Q: An arginine on a target helix, flanked by leucines and an alanine, lies in the middle of this site. The target is a DUF433 domain-containing protein from the Parcubacteria group.

Target sequence: MQSLNEIITDEQTGKPTIKGTYVTTDIVIDKLADGATIEEIAQTLRITKDQIKAVLKYTLQVRQARAIYLYANNTDSRYNS

The starting design, a 69-residue minibinder: DDDDEERERRIEILYRIFTAATDIVEEAIERAFDNEDDDEEAQTRAIRLARVAFEMQERALEAMLEVEA

Co-folded model of the target and the binder:
């Protein structure tokens, strides 16, 4: 089953979280940084590999949006000087 | 204005690093999830690459935030 809204903002913590769970995207990324495999992350956090892929894709999208904003905001200042 | 030009150059370099890291993460994700066969060595390499590229991406973004501040 595919879901376009797999990651939500948890209202209690304000953090991006896998829908239907208490697992934040940060927890998944931290486990990856610690050297865990995808299978280990899935088993430890009791989430699916599709949910892990969704976390990674979400993280890329959020970071790209922030980077694009910072890039445009800082290069446009030269025109406005 | 020289400070503004230096800021733009630093942002440009950091954004190039960020973009390169992002491309690597995207490729590594595809390799990690496409290697459902018994090729554990390829999956391990893909995961290791994704981990390093995600860290590079994060550090580049953090550096861009520091330049703006």
């Amino acid at each position: 089953m595919q879901s376009l809204n797999e990651i939500i903002t948890d209202e209690q913590t304000g953090k991006p979280t896998i829908k239907g769970t208490y697992v934040t995207t940060d927890i998944v990324i931290d486990k990856l940084a610690d050297g865990a495999t995808i299978e280990e992350i899935a088993q430890t956090l009791r989430i699916t590999k599709d949910q892990i892929k969704a976390v990674l894709k979400y993280t890329l999208q959020v970071r790209q949006a922030r980077a694009i904003y910072l890039y445009a905001n800082n290069t446009d200042s030269r025109y406005n000087s | 204005d020289d400070d503004d030009e230096e800021r733009e150059r630093r942002i440009e370099i950091l954004y190039r690093i960020f973009t390169a890291a992002t491309d690597i993460v995207e490729e590594a994700i595809e390799r990690a999830f496409d290697n459902e066969d018994d090729d554990e060595e390829a999956q391990t390499r893909a995961i290791r690459l994704a981990r390093v590229a995600f860290e590079m991406q994060e550090r580049a973004l953090e550096a861009m935030l520091e330049v703006e501040a």

How do they meet?

A: Two binder helices lie across that arginine, the target's R63, and reach from its L32 and I38 at one end to its L70, Y71 and N74 at the other. All structures and outcomes here are computed, with binding judged from modelled interfaces rather than measured. Substitutions always refer to the binder.

Q: The first mutant is E8R+T22S+E68N. E8 rests on the target's T75, T22 on its Q64, and E68 hydrogen-bonds to its N73. What happens?

A: Predicted affinity rises, making this the best design so far. N68 packs on the target's L70 and hydrogen-bonds to N74, while R8 and S22 only graze the surface. Binder D34 gains a salt bridge to target K53. Shedding two acids may help, though no substitution can be credited alone.

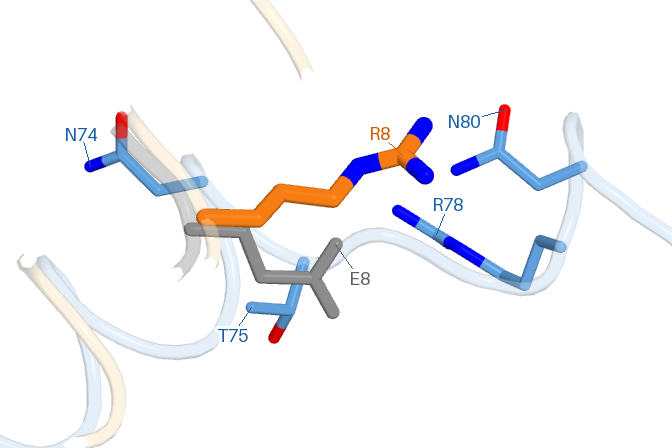
E8R near target N74, T75, R78 and N80, with the old side chain gray, the new one orange and target residues blue. In every panel, a dashed line is a polar contact in that particular model; the text goes by what most predictions agree on, which may be fewer bonds.

Q: What about adding I11M+I13R? I11 sits against the target's Y71 and N74, and I13 has no lasting contact.

A: This mutant scores above the last and takes its place. M11 keeps both partners, R13 stays off the target, and binder N68 gains a hydrogen bond to the backbone of target L70. Flexible methionine may fit the tyrosine better, or arginine may suit an exposed position.

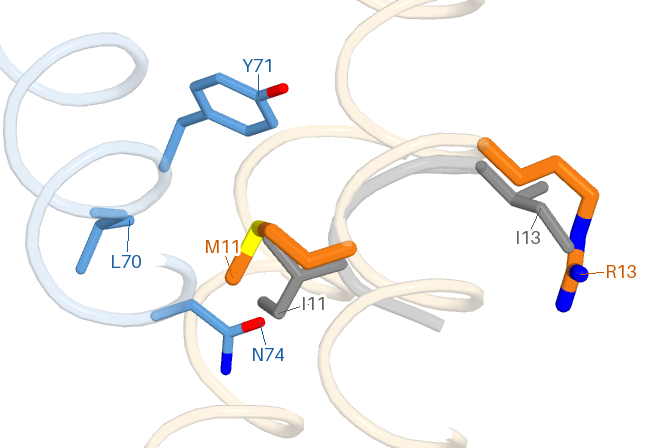
I11M and I13R, with target L70, Y71 and N74.

Q: E26Q+M64V alters E26, which leans on target L60, and M64, which covers target A67 and L70. How does it fare?

A: Predicted affinity falls sharply, so both are dropped. Q26 hardly reaches L60, V64 retains only L70, and the binder's Q57 and N68 each lose a hydrogen bond. Valine, short and less suited to a helix, probably cannot fill methionine's space, though Q26 may share the blame.

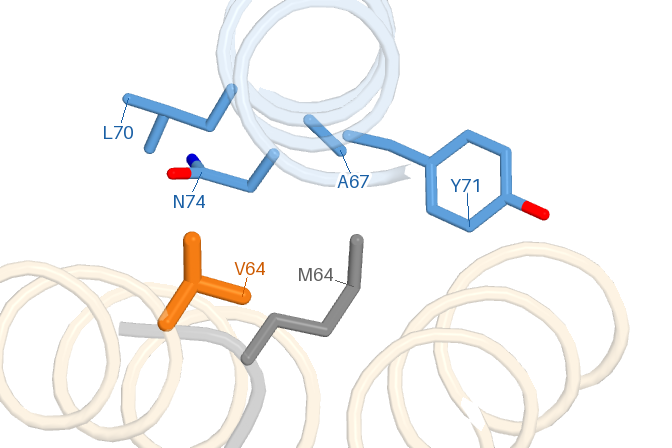
M64V beside target A67, L70, Y71 and N74.

Q: And I29M+F33Y? I29 touches the target's K53, L56 and K57, while F33 nestles among its I38, K49, I52, K53 and L56.

A: It scores far below the best design so far. M29 keeps only L56. Y33 hydrogen-bonds to the backbone of K49 and K53 but leaves I52 and L56, and binder D34 loses its salt bridge. The hydroxyl plausibly pulls the ring out of a greasy pocket.

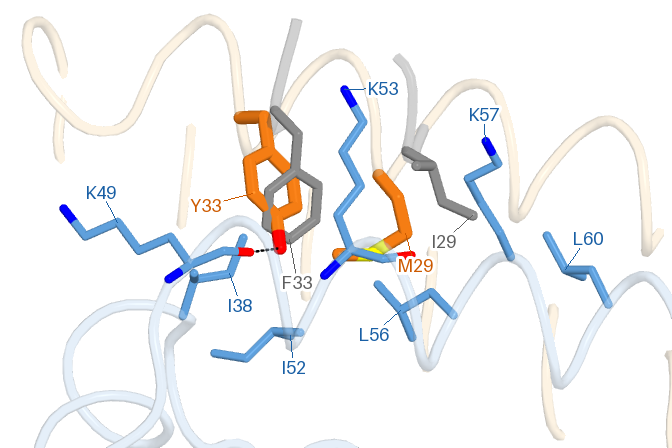
F33Y and I29M among target I38, K49, I52, K53, L56, K57 and L60.

Q: R7A+I29V trims that same I29, along with R7, which lies on target N74. Does it matter?

A: Predicted affinity holds about level, and neither is kept. A7 just brushes N74, and V29 retains only L56, as M29 does. That hints that F33Y is the costlier half of the previous pair.

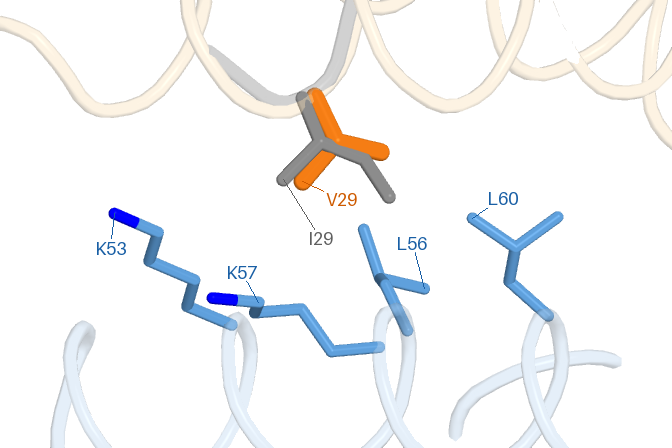
I29V facing target K53, L56, K57 and L60.

Q: In D38T+R51L, the binder's D38 is a loop residue with no stable partner, and R51 lies over target L32 and A33. What is the result?

A: Predicted affinity increases, and the pair is carried forward. L51 covers the same two residues, and T38 remains unengaged. At target R63, binder F54 adds packing and E58 forms a salt bridge, while Q57 loses its hydrogen bond. Taking a charge off a nonpolar patch is a plausible reason, although the loop change could contribute.

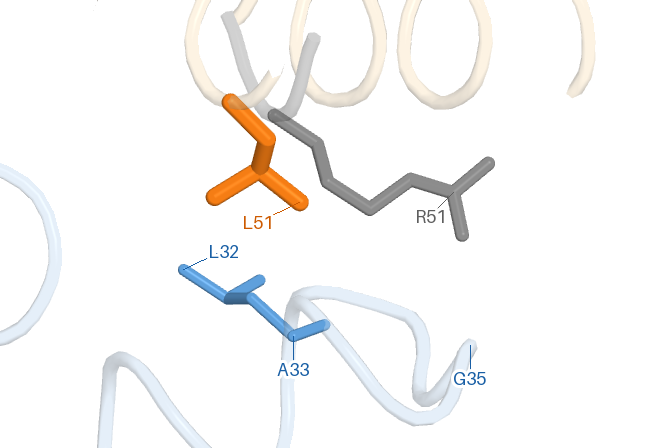
R51L next to target L32, A33 and G35.

Q: F18I+F54N replaces two rings. F18 lies along the target's R63, Q64 and A67. F54 contacts its L56, T59, L60 and R63, with a backbone hydrogen bond to that arginine. What follows?

A: A steep decrease in predicted affinity rules the mutant out. I18 reaches only A67, and N54 is left with a hydrogen bond to R63. One polar link seems a poor exchange for broad hydrophobic coverage.

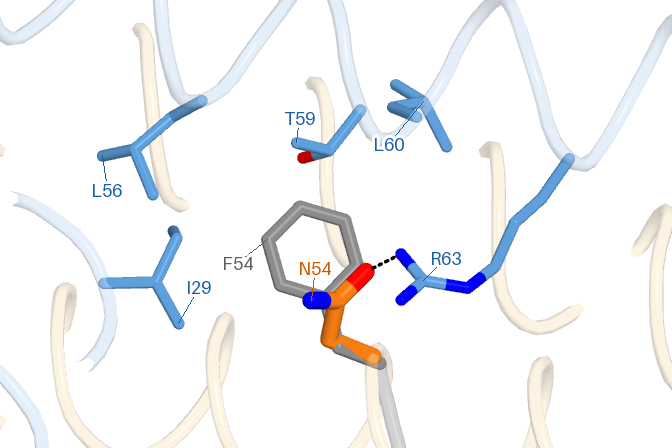
F54N with target I29, L56, T59, L60 and R63.

Q: Suppose F54 stays, as in F18I+E26D+L61M. E26 touches target L60, and L61 touches target R63, R66 and A67.

A: That scores below the best design so far, though less drastically, and is set aside. I18 again holds only A67, and D26 stays on L60. The binder's M61 and M64 both lose A67. Thinner packing around the target's central helix is a likely cause.

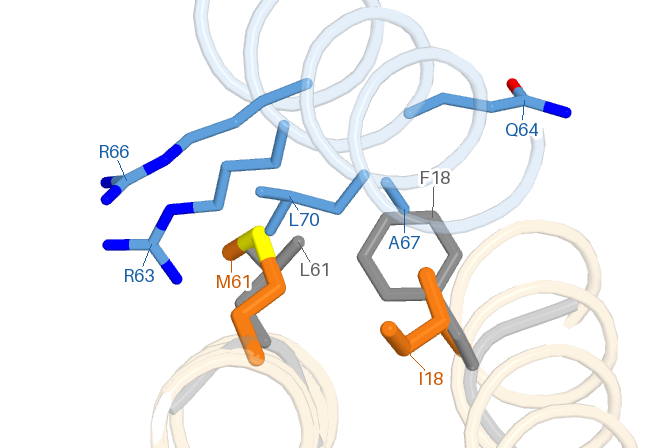
L61M and F18I around target R63, Q64, R66, A67 and L70.

Q: How about I29L+F54S, which changes I29 beside target K53, L56 and K57, and F54 over the patch from L56 to R63?

A: Predicted affinity falls a long way, and the mutant is discarded. L29 still meets L56 and K57, but S54 scarcely contacts R63, and binder L61 slips off that arginine. Both mutants lacking F54 suffer heavily, suggesting that its ring anchors the interface.

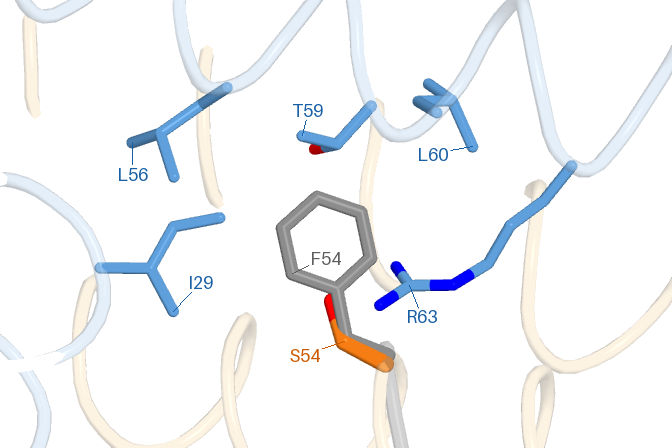
I29L+F54S at position 54, with target I29, L56, T59, L60 and R63.

Q: Next is E26D+E30D+V67H. E26 rests on target L60, E30 skims target K53 and K57, and V67 has no regular partner.

A: Predicted affinity decreases, so none is adopted. Yet both aspartates form salt bridges with K57, D26 keeps L60, and H67 hydrogen-bonds to target N74. The contacts don't explain the decline, though aspartate's weaker preference for helices might.

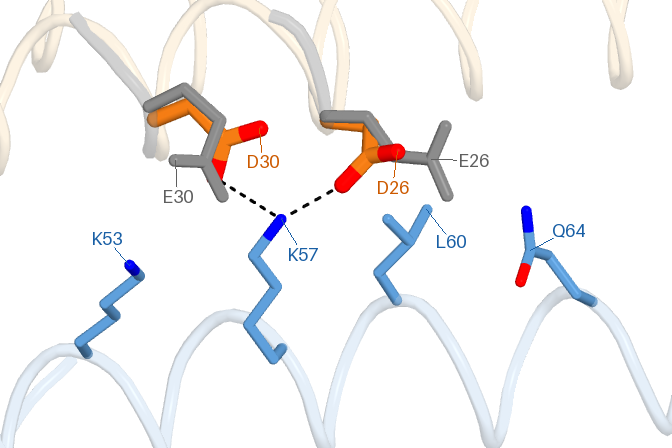
E26D and E30D opposite target K53, K57, L60 and Q64.

Q: What does D4S+L51A do? D4 is clear of the target, and L51 covers its L32 and A33.

A: It scores about even with the best design so far, which stands. S4 touches nothing consistently, and A51 keeps only L32. Bulk seems dispensable here, so any earlier benefit at position 51 may come from removing arginine.

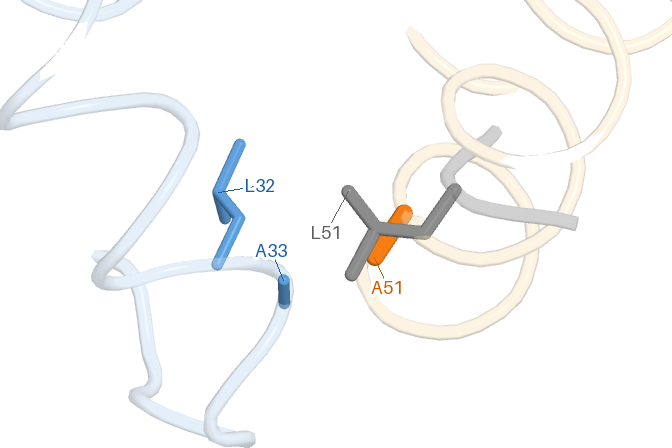
L51A by target L32 and A33.

Q: And E30D+L65A, with E30 lightly touching target K53 and K57, and L65 against target L70?

A: Predicted affinity barely moves, and the pair is not retained. D30 loses touch with the target, while A65 still meets L70. Both positions appear peripheral.

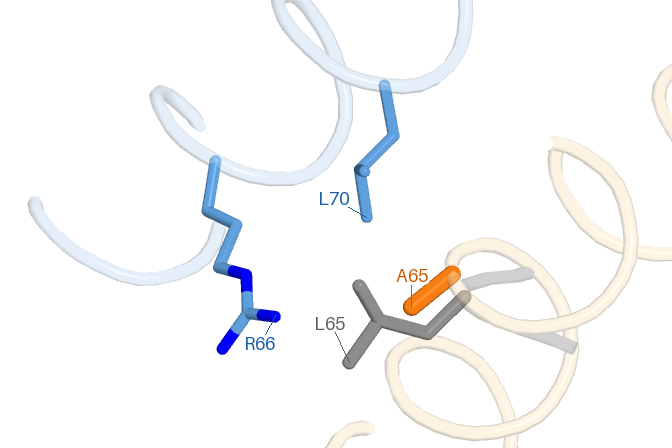
L65A near target R66 and L70.

Q: E12A+L51M changes E12, which grazes target Y71, and revisits L51 over target L32 and A33. Any effect?

A: There is no clear change in predicted affinity, so L51 and E12 stay. Each new residue keeps its predecessor's contacts. Position 51 apparently accepts nonpolar side chains of several sizes.

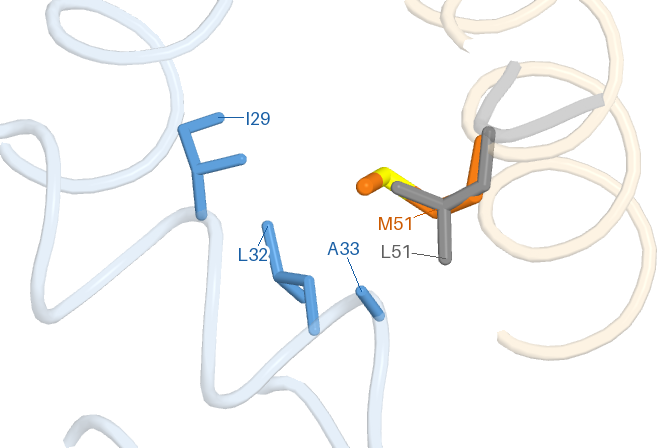
L51M with target I29, L32 and A33.

Q: In T44Q+E58D, T44 just reaches the target's loop residue T37, and E58 forms a salt bridge with target R63. How does it compare?

A: It scores above the best design so far and replaces it. Q44 packs against T37, and D58 preserves the salt bridge. Binder N68 regains its hydrogen bond to target N74, while F54 loses its backbone bond to R63. Glutamine's reach may help, or the shorter acid may position the arginine better.

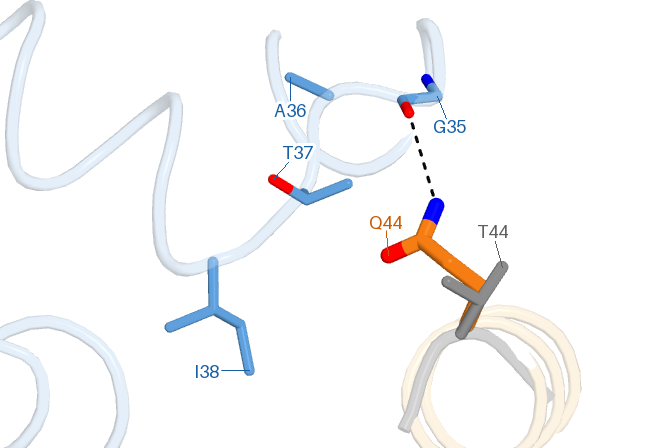
T44Q alongside target G35, A36, T37 and I38.

Q: Nearby, E40 lies on target T37 and Q43 on target I38. What comes of E40P+Q43V?

A: Predicted affinity is essentially unchanged, and neither is taken up. P40 leaves the target and V43 only skims I38, so these rim contacts probably contribute little.

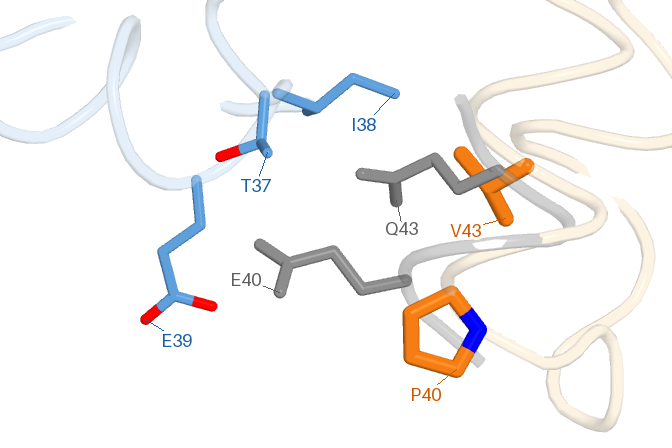
Q43V and E40P near target T37, I38 and E39.

Q: What of R7K+R45A? R7 brushes target N74, and R45 makes no persistent contact.

A: The mutant scores on a par with the best design so far and is left behind. K7 lightly touches target N74 and R78, and A45 has no partner. Neither arginine appears necessary.

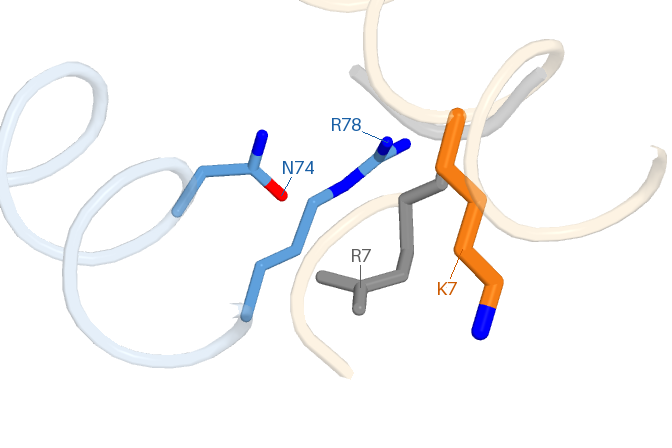
R7K close to target N74 and R78.

Q: D4E+L65A alters D4, away from the target, and L65, now only grazing its L70. Does anything shift?

A: Predicted affinity stays much the same, so the design does too. E4 brushes target S77, A65 packs on L70, and binder E12 hydrogen-bonds to target Y71. Such additions at the edge seem to count for little.

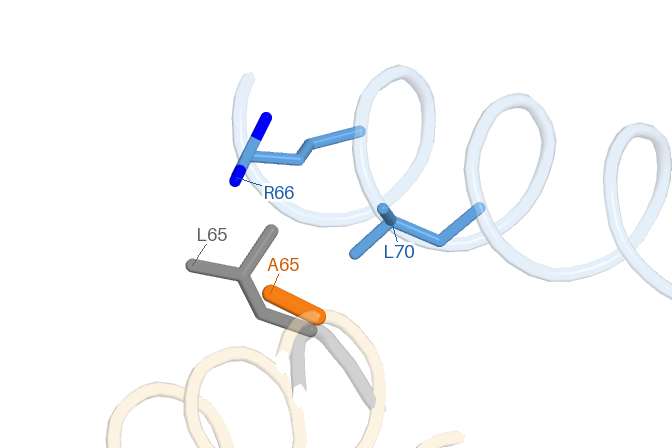
L65A beside target R66 and L70.

Q: And I17Q+N35P? Neither I17, in the binder's first helix, nor N35, in its loop, holds on to the target.

A: Predicted affinity remains about where it is, and both are passed over. The new residues stay out of contact, which may explain the indifference, although binder E30 gains a salt bridge to target K53.

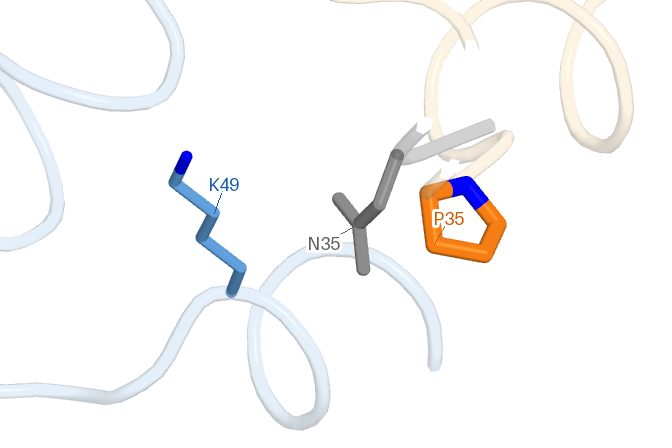
N35P with target K49.

Q: Which design is best overall?

A: The one combining E8R+I11M+I13R+T22S+D38T+T44Q+R51L+E58D+E68N. It scores far above the start, and its interface is predicted with confidence.

Final sequence: DDDDEERRRRMERLYRIFTAASDIVEEAIERAFDNEDTDEEAQQRAIRLALVAFEMQDRALEAMLEVNA

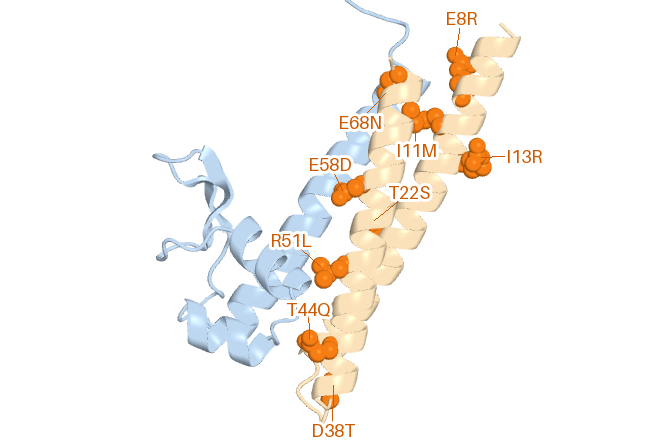
The final complex, with the target pale blue, the binder pale orange and side chains that differ from the start as orange spheres.

Q: So what does this target want from a binder?

A: The predictions favor a continuous hydrophobic strip. Binder F54 covers the target's L56, T59, L60 and R63, and F33 fills the pocket at its I38, I52 and L56. Binder F18, L61 and M64 supply large nonpolar side chains around target A67, with M11 and Y15 against target Y71.

Around that strip, the favored design has an acid at position 58 for target R63, asparagine at 68 for target L70 and N74, glutamine at 44 for target T37, and a nonpolar residue at 51. These arrive in combinations, so their individual worth is uncertain. Binder positions 4, 7, 40, 43 and 65 look tolerant.

The predictions argue most against small polar residues at 54. More tentatively, they disfavor tyrosine at 33, shorter branched side chains at 18 or 64, and aspartate at 26. Extra hydrogen bonds and salt bridges do not appear to make up for lost hydrophobic packing.